# Nanobody variants against a Paracoccus TfoX N-terminal domain-containing protein

The target is a TfoX N-terminal domain-containing protein from Paracoccus.

Target sequence: MARDARLEGAMRRDLGALPGLTERPMFGGLCFLLNRHMLCAIRQEGAMVRVGPARQAKVLAMTDVAPMIHQGRPSAGRVWLAGDSLSDDKTRARLAARAPETVRALPPKE

Starting nanobody, numbered sequentially along the chain: EVQLVESGGGLVQAGGSLRLSCAASGFTFPILFSYWYRQAPGKQRVVVASINSLGNIKYSNSVKGRFTISRDNAKNTVYLQMNSLKPEDTAVYYCARLDGAGQTLDKHWGQGTQVTVSS

Folding the sequences together gives this model.
Amino acid sequence: MARDARLEGAMRRDLGALPGLTERPMFGGLCFLLNRHMLCAIRQEGAMVRVGPARQAKVLAMTDVAPMIHQGRPSAGRVWLAGDSLSDDKTRARLAARAPETVRALPPKE
Amino acid sequence: EVQLVESGGGLVQAGGSLRLSCAASGFTFPILFSYWYRQAPGKQRVVVASINSLGNIKYSNSVKGRFTISRDNAKNTVYLQMNSLKPEDTAVYYCARLDGAGQTLDKHWGQGTQVTVSS
């Protein structure tokens, strides 16, 4: 069991009531989606966060951040945040709460 | 099976140095974060140093300037060079490493190594 209700609540508060925002339990944690695009997935061990390709290099300079590796290659625009990094309000606002901006530039998913 | 084996702890006089090692084996996914934690008697376990897969490093204020984390990817090993040791550094030191297992992060711990700094 890897749910983190405290971080989930904080993220829910920061994202607010966006039209098209949904939550789905996945991968032993909680995933937040906007128009079915994943914004982040929160677990006790850490979180996967969509930061977008334009911000990825800057975000990867942070010590709490690592690339998400998919099929041997870094996934574009997605990163891992380690441990309780999202407990810090500034880190959460900087990295995760900006995910809707990136996702709104994408085509809607069905 | 994933294993982390710490070594290098011991008894040392104040002002001395020790080098801890944490050798990893059995990982099938990339190791994304590596940490040294310590737990002093009667205290909770805290992070003293970290290094991510890109080489970005962070230290706690209590060890900054005295401790150096490094790694050797060829040996799959993370080190903690501890200089200018103080009695306050006495603790069990733990290595922790996180891998990216598909859509999850998995945390692995070593068994710990005792560091004792005499005055």
């Amino acid at each position: 069991m890897a749910r983190d209700a405290r971080l989930e609540g904080a993220m829910r508060r920061d994202l607010g009531a966006l039209p098209g925002l949904t939550e789905r339990p996945m991968f032993g944690g909680l995933c937040f989606l906007l128009n079915r695009h994943m914004l982040c997935a929160i677990r006790q061990e850490g979180a996967m966060v969509r930061v977008g390709p334009a911000r990825q290099a800057k975000v990867l300079a942070m010590t709490d951040v690592a690339p998400m590796i998919h099929q041997g290659r870094p996934s574009a625009g997605r990163v891992w945040l380690a441990g309780d990094s999202l407990s810090d309000d500034k880190t959460r606002a900087r990295l995760a709460a900006r995910a809707p901006e990136t996702v709104r530039a994408l085509p809607p998913k069905e | 099976e994933v294993q982390l084996v710490e070594s290098g702890g011991g008894l040392v006089q104040a002002g001395g140095s020790l080098r801890l090692s944490c050798a990893a084996s059995g990982f099938t996914f990339p190791i994304l974060f590596s940490y040294w934690y310590r737990q002093a008697p009667g205290k909770q376990r805290v992070v003293v140093a970290s290094i991510n897969s890109l080489g970005n490093i962070k230290y706690s204020n209590s060890v900054k300037g005295r401790f150096t984390i490094s790694r050797d990817n060829a040996k799959n090993t993370v080190y903690l060079q501890m200089n200018s040791l103080k009695p306050e550094d006495t603790a069990v030191y733990y290595c922790a490493r996180l891998d990216g297992a598909g859509q999850t992060l998995d945390k692995h711990w070593g068994q710990g190594t005792q560091v004792t700094v005499s005055s």

All structures and changes in binding described here come from computation, not from measurement.

## A101R

What happens when a small alanine in the binder's CDR3 loop becomes a long, positively charged arginine?

Prediction: A101R leaves predicted affinity about the same. Neither residue makes a lasting contact with the target, so the new charge appears to have no partner. The starting design remains the parent, the best design so far and the basis for the next variant.

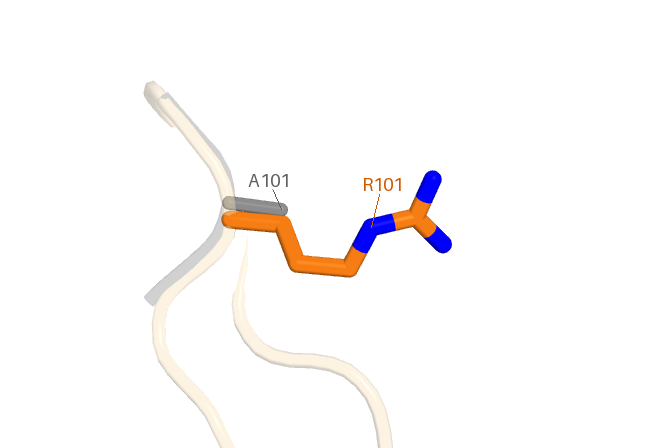
A101R, with the old side chain in gray and the new one in orange; target residues, blue in close-ups, are too distant to appear here. In every panel, a dashed line is a polar contact in that particular model; a bond that most other predictions lack is treated as absent in the text.

## N56W

How does the binder's CDR2 loop respond to tryptophan in place of asparagine?

Prediction: N56W is predicted to be harmful. In the parent, N56 hydrogen-bonds to the backbone of target L60 and A61 and rests against A61 and T63. The variant cannot be placed reliably on the target, so its contacts are unknown, but a bulky ring is probably a poor substitute for the small amide. The parent stays.

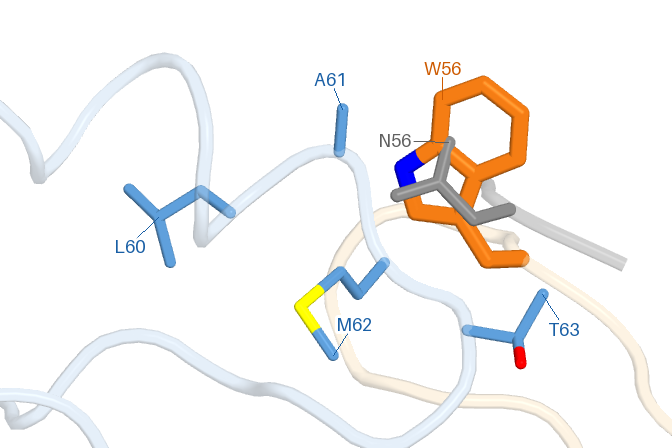
N56W beside target L60, A61, M62 and T63.

## I57T + Q103R

What follows from a threonine in CDR2 together with an arginine in CDR3?

Prediction: I57T + Q103R is predicted to be neutral. Binder residue 57 only grazes target T63, whether it is isoleucine or threonine, and R103 lies against target F27 just as Q103 does. Binder N56 loses its packing with target A61, at no evident net cost. Neither mutation is carried forward.

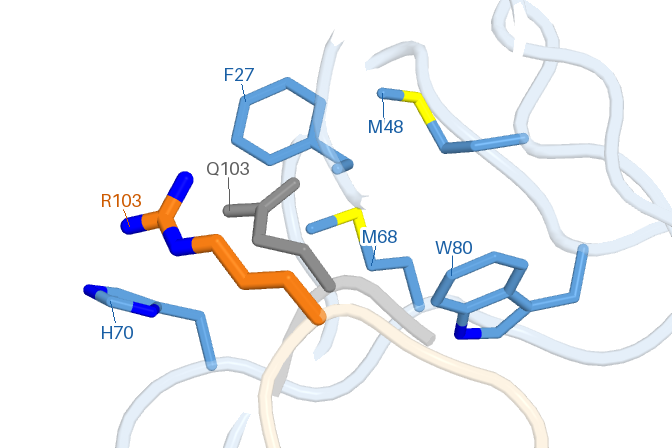
Q103R among target F27, M48, M68, H70 and W80.

## L32Q + D99A

Suppose a CDR1 leucine turns polar while CDR3 sheds a negative charge. Which way does binding move?

Prediction: With L32Q + D99A, predicted affinity is higher. Binder L32 touches target A66 and W80, whereas Q32 keeps only W80. Residue 99 has no persistent target contact in either form, yet the loop around it gains some: binder L98 meets target A82, T104 meets target F27, and D106 forms a salt bridge with target R43. Binder N56 no longer rests on target A61.

The gain may come from CDR3 settling differently, though this variant cannot tell us which mutation is responsible. Both pass into the new parent.

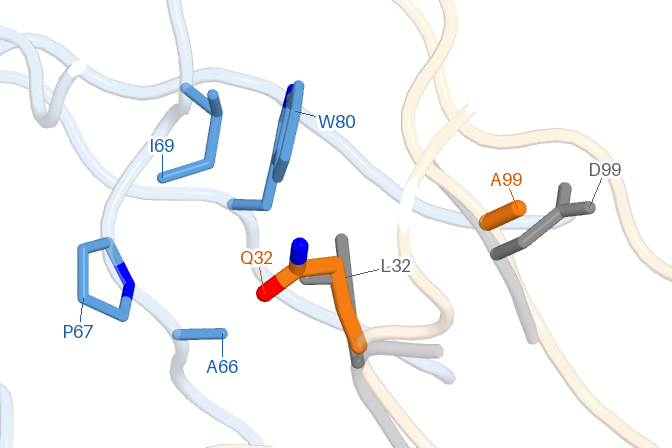
L32Q + D99A with target A66, P67, I69 and W80.

## N52S + L105Y

What if binder position 52 shrinks while position 105 grows an aromatic ring?

Prediction: N52S + L105Y is predicted to destabilize the complex severely. In the parent, N52 in CDR2 hydrogen-bonds to the backbone of target T63 and V65, and L105 in CDR3 sits against target W80. No dependable arrangement emerges for the variant. Serine may be too short to reach that backbone, tyrosine may be too large for its place, or both. The parent is unchanged.

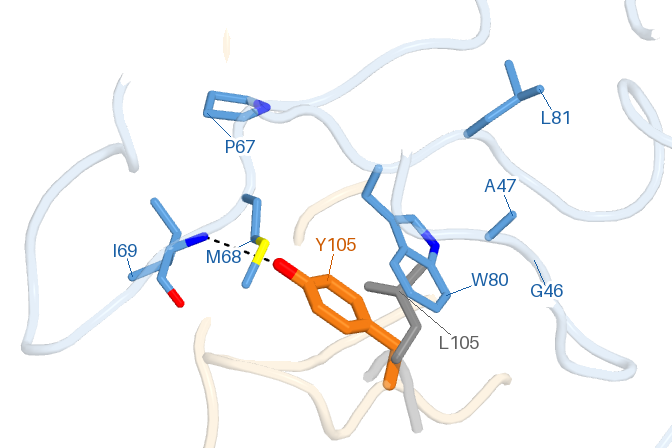
L105Y with target G46, A47, P67, M68, I69, W80 and L81.

## F33L

Phenylalanine and leucine are both hydrophobic. How do they compare at binder position 33?

Prediction: Predicted affinity falls sharply with F33L. The F33 ring in CDR1 lies across target D64, V65, A66, W80 and A82, while the leucine variant has no trustworthy bound structure. A broad, flat ring probably covers this surface in a way that a smaller, branched side chain cannot. F33 is kept.

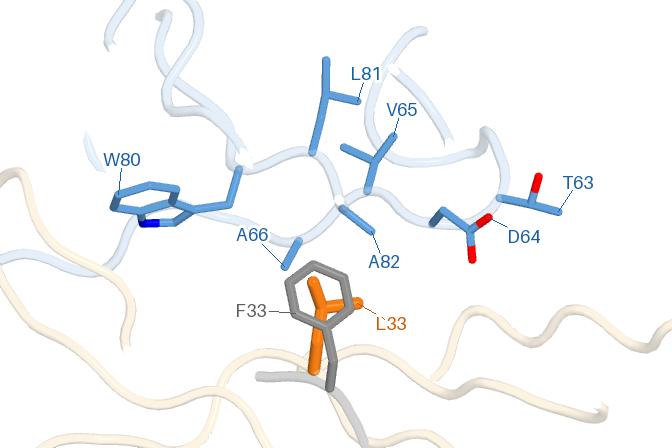
F33L against target T63, D64, V65, A66, W80, L81 and A82.

## S53I

What does a branched, nonpolar side chain do in place of a CDR2 serine?

Prediction: S53I is predicted to be deleterious. Both residues merely brush target A66 and P67, so the local contacts do not explain the result. Farther away, binder Q103 loses touch with target M68, which could reflect a shift in how the binder sits. The parent keeps S53.

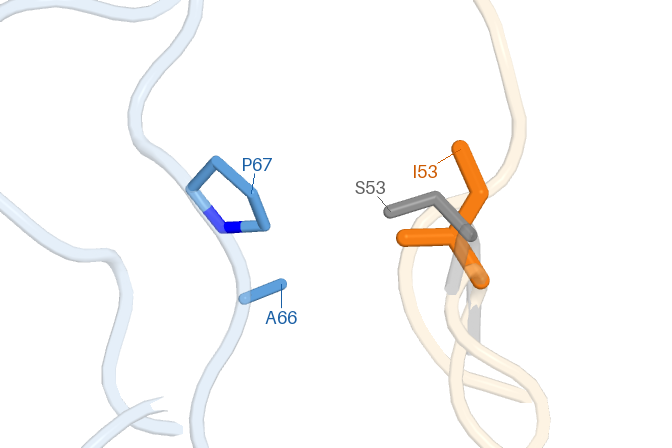
S53I near target A66 and P67.

## Q32D + L54I

How does the binder fare with an acid at position 32 and an isomer of leucine at 54?

Prediction: Predicted affinity is lower for Q32D + L54I. The mutated residues keep their partners, target W80 for residue 32 and target L60 and P67 for residue 54. However, binder N52 loses its hydrogen bond to the backbone of target T63, and binder Q103 parts from target M68. Either the new charge or the altered branching might disturb the fit. Neither mutation is retained.

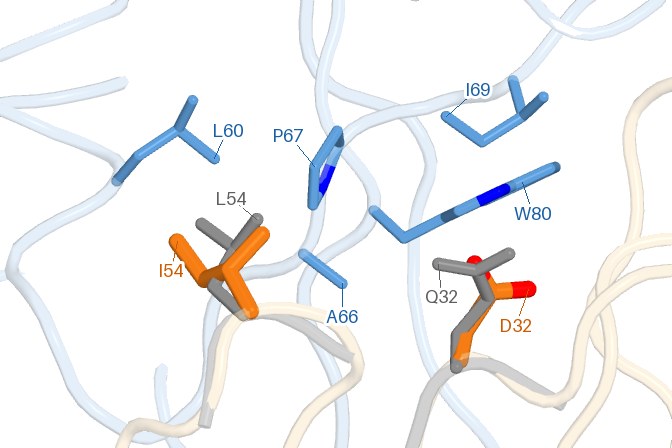
Q32D + L54I with target L60, A66, P67, I69 and W80.

## S53A

Alanine is serine without the hydroxyl. What does that difference mean at binder position 53?

Prediction: S53A is predicted to be very harmful. S53 has only glancing contact with target A66 and P67, yet the alanine variant finds no reliable binding position. Isoleucine and alanine both lack the hydroxyl, so it may help to shape CDR2, although the target contacts do not show this. Serine stays.

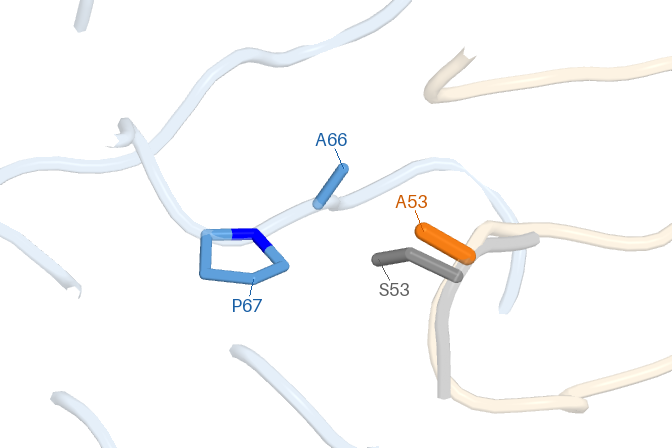
S53A next to target A66 and P67.

## N56F

Where does phenylalanine, with a smaller ring than tryptophan, leave binder position 56?

Prediction: N56F gives a much lower predicted affinity. F56 keeps the contact with target T63 and adds one with A61, but the hydrogen bond from N56 to the backbone of target L60 is gone. Binder L98 also comes away from target A82. Both aromatic replacements suggest that a compact hydrogen-bonding group matters more here than added surface. The parent retains N56.

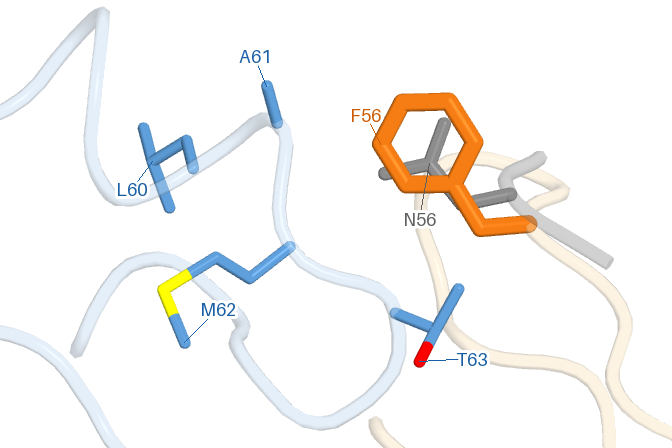
N56F beside target L60, A61, M62 and T63.

## Q103S

What is the effect of shortening binder residue 103 while keeping it polar?

Prediction: Q103S is predicted to destabilize the complex. Q103 reaches target F27 and M68, but S103 reaches only F27, and the contact between binder L98 and target A82 is lost too. Serine probably offers these nonpolar side chains too little surface. The mutation is set aside.

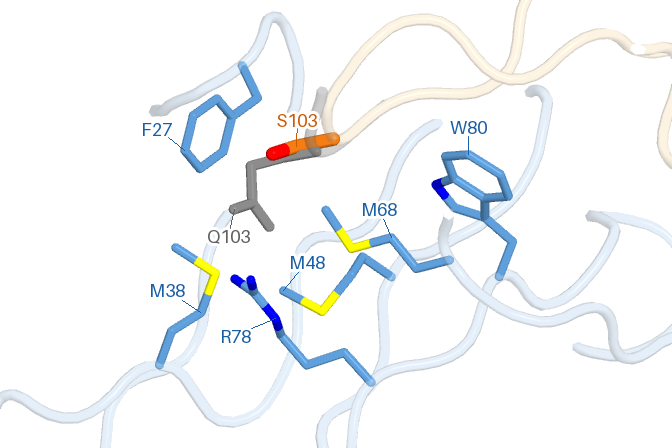
Q103S among target F27, M38, M48, M68, R78 and W80.

## K58S + L105V

What comes of trimming both a CDR2 lysine and a CDR3 leucine?

Prediction: For K58S + L105V, predicted affinity falls steeply. In the parent, binder K58 leans on target T63 and binder L105 on target W80. The variant's placement is too uncertain to assign contacts. Either shorter side chain might fail to reach its partner, and their effects cannot be separated. K58 and L105 remain.

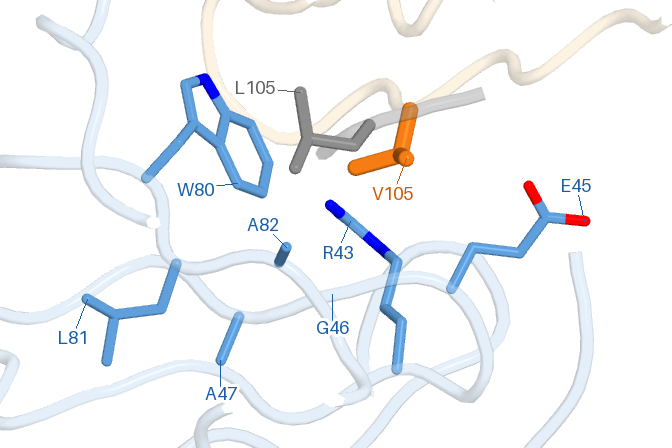
L105V with target R43, E45, G46, A47, W80, L81 and A82.

## Q103L

What if the glutamine at binder position 103 becomes leucine?

Prediction: With Q103L, predicted affinity rises greatly. Where Q103 touches target F27 and M68, L103 nestles among target M26, M38 and M48. Methionines are flexible and largely nonpolar, so burying a leucine among them is a likely source of the gain. It would also explain why neither serine nor the arginine tried alongside I57T brings a benefit.

Other contacts shift as well. Binder G102 forms a backbone-to-backbone hydrogen bond with target I69, and binder Y35 and N52 settle against target G83 and T63, respectively. Binder L98 leaves target A82, and binder T104 leaves target F27 and R43. This variant becomes the parent.

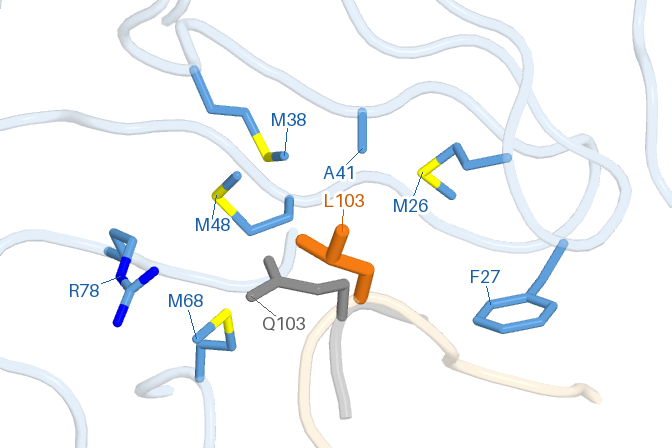
Q103L among target M26, F27, M38, A41, M48, M68 and R78.

## Q32L

With A99 and L103 in place, what comes of returning binder position 32 to leucine?

Prediction: Q32L is predicted to be beneficial. Q32 lies against target W80, whereas L32 now meets target I69, a good nonpolar match. Binder P30 joins it at I69, and binder L105 gains contact with target E45. Binder N52 and K107 lose their packing with target T63 and E45, respectively.

In the starting design, the same leucine touches target A66 and W80 instead, so its role seems to depend on the rest of the binder. The earlier gain from L32Q + D99A therefore implies no general preference for glutamine. Q32L enters the parent.

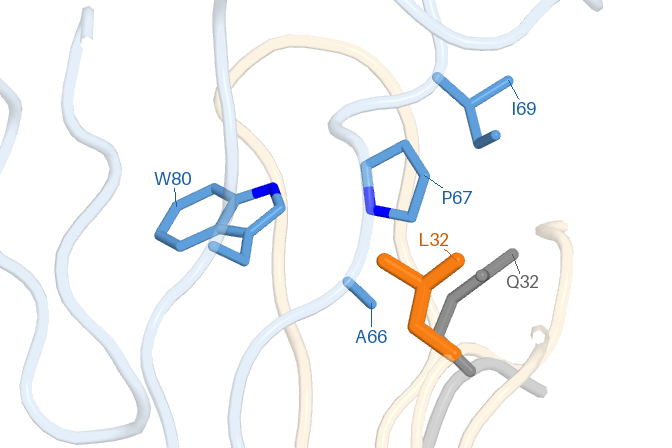
Q32L with target A66, P67, I69 and W80.

## D106Y

How does exchanging a CDR3 aspartate for tyrosine affect the complex?

Prediction: D106Y lowers predicted affinity. Binder D106 forms a salt bridge with target R43, although it also lies near the like charge of target E45. Y106 holds no lasting target contact. Elsewhere, binder Y37 gains a hydrogen bond to target D84, and binder L98 and L103 meet target A82 and F27. Meanwhile, binder L32 and F33 leave target I69 and W80, and binder Y35 loses its hydrogen bond to target D64. The salt bridge and CDR1 contacts seem to be worth more than their replacements, and D106 is kept.

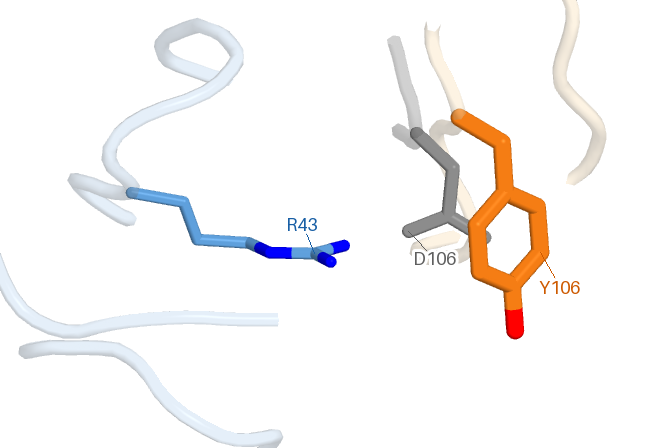
D106Y beside target R43.

## L105G

What happens when binder position 105 becomes glycine?

Prediction: L105G is predicted to be strongly deleterious. L105 rests against target E45 and W80 and makes a backbone hydrogen bond to target R43, whereas G105 only skims target M1, R43 and W80. Binder L32 moves from target I69 to A66 and W80, binder Y35 loses target D64 and G83, and binder N56 regains a hydrogen bond to the backbone of target A61. Glycine probably removes a nonpolar anchor and loosens the loop. The parent stands.

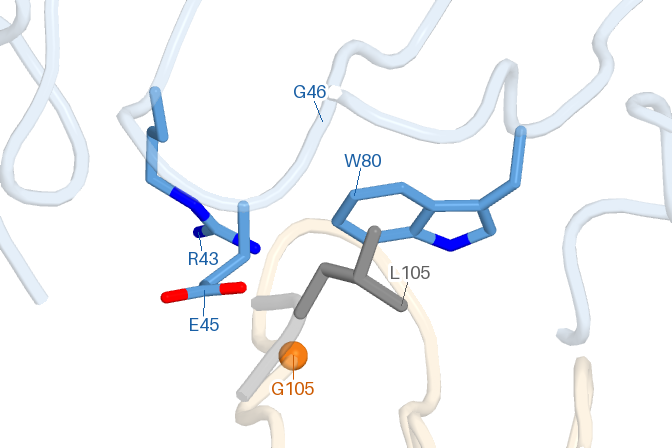
L105G with target R43, E45, G46 and W80.

## What this target wants from a binder

The best design overall is the starting nanobody with D99A + Q103L, position 32 having returned to leucine. Its predicted affinity is far higher than that of the start.

Final sequence: EVQLVESGGGLVQAGGSLRLSCAASGFTFPILFSYWYRQAPGKQRVVVASINSLGNIKYSNSVKGRFTISRDNAKNTVYLQMNSLKPEDTAVYYCARLAGAGLTLDKHWGQGTQVTVSS

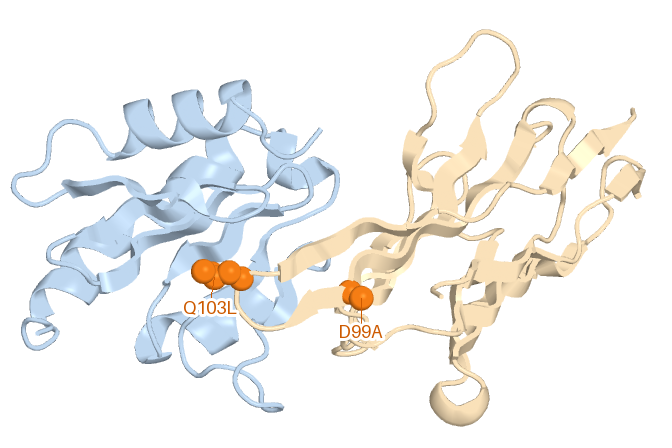
The whole final complex, with the target in pale blue, the binder in pale orange and the side chains of D99A + Q103L as orange spheres.

In the binder's CDR3, the predictions favor leucine at 103 among target M26, M38 and M48, leucine at 105 against target W80, and aspartate at 106 to pair with target R43. The backbone of binder G102 bonds to that of target I69. Alanine at 99 accompanies these features, though it is never tested alone.

In CDR1, they favor an aromatic ring at 33, spanning target D64 to A66, W80 and A82, and, with this CDR3, leucine at 32 against target I69. In CDR2, they favor compact amides at 52 and 56 that hydrogen-bond to the target backbone, with serine at 53. Binder L54 and K58 add packing, although they, like N52, are varied only alongside another mutation.

The predictions argue against aromatic rings at binder position 56, leucine at 33, loss of the hydroxyl at 53, a short polar residue at 103 and tyrosine at 106. Every variant that replaces binder L105, alone or in a pair, has much lower predicted affinity.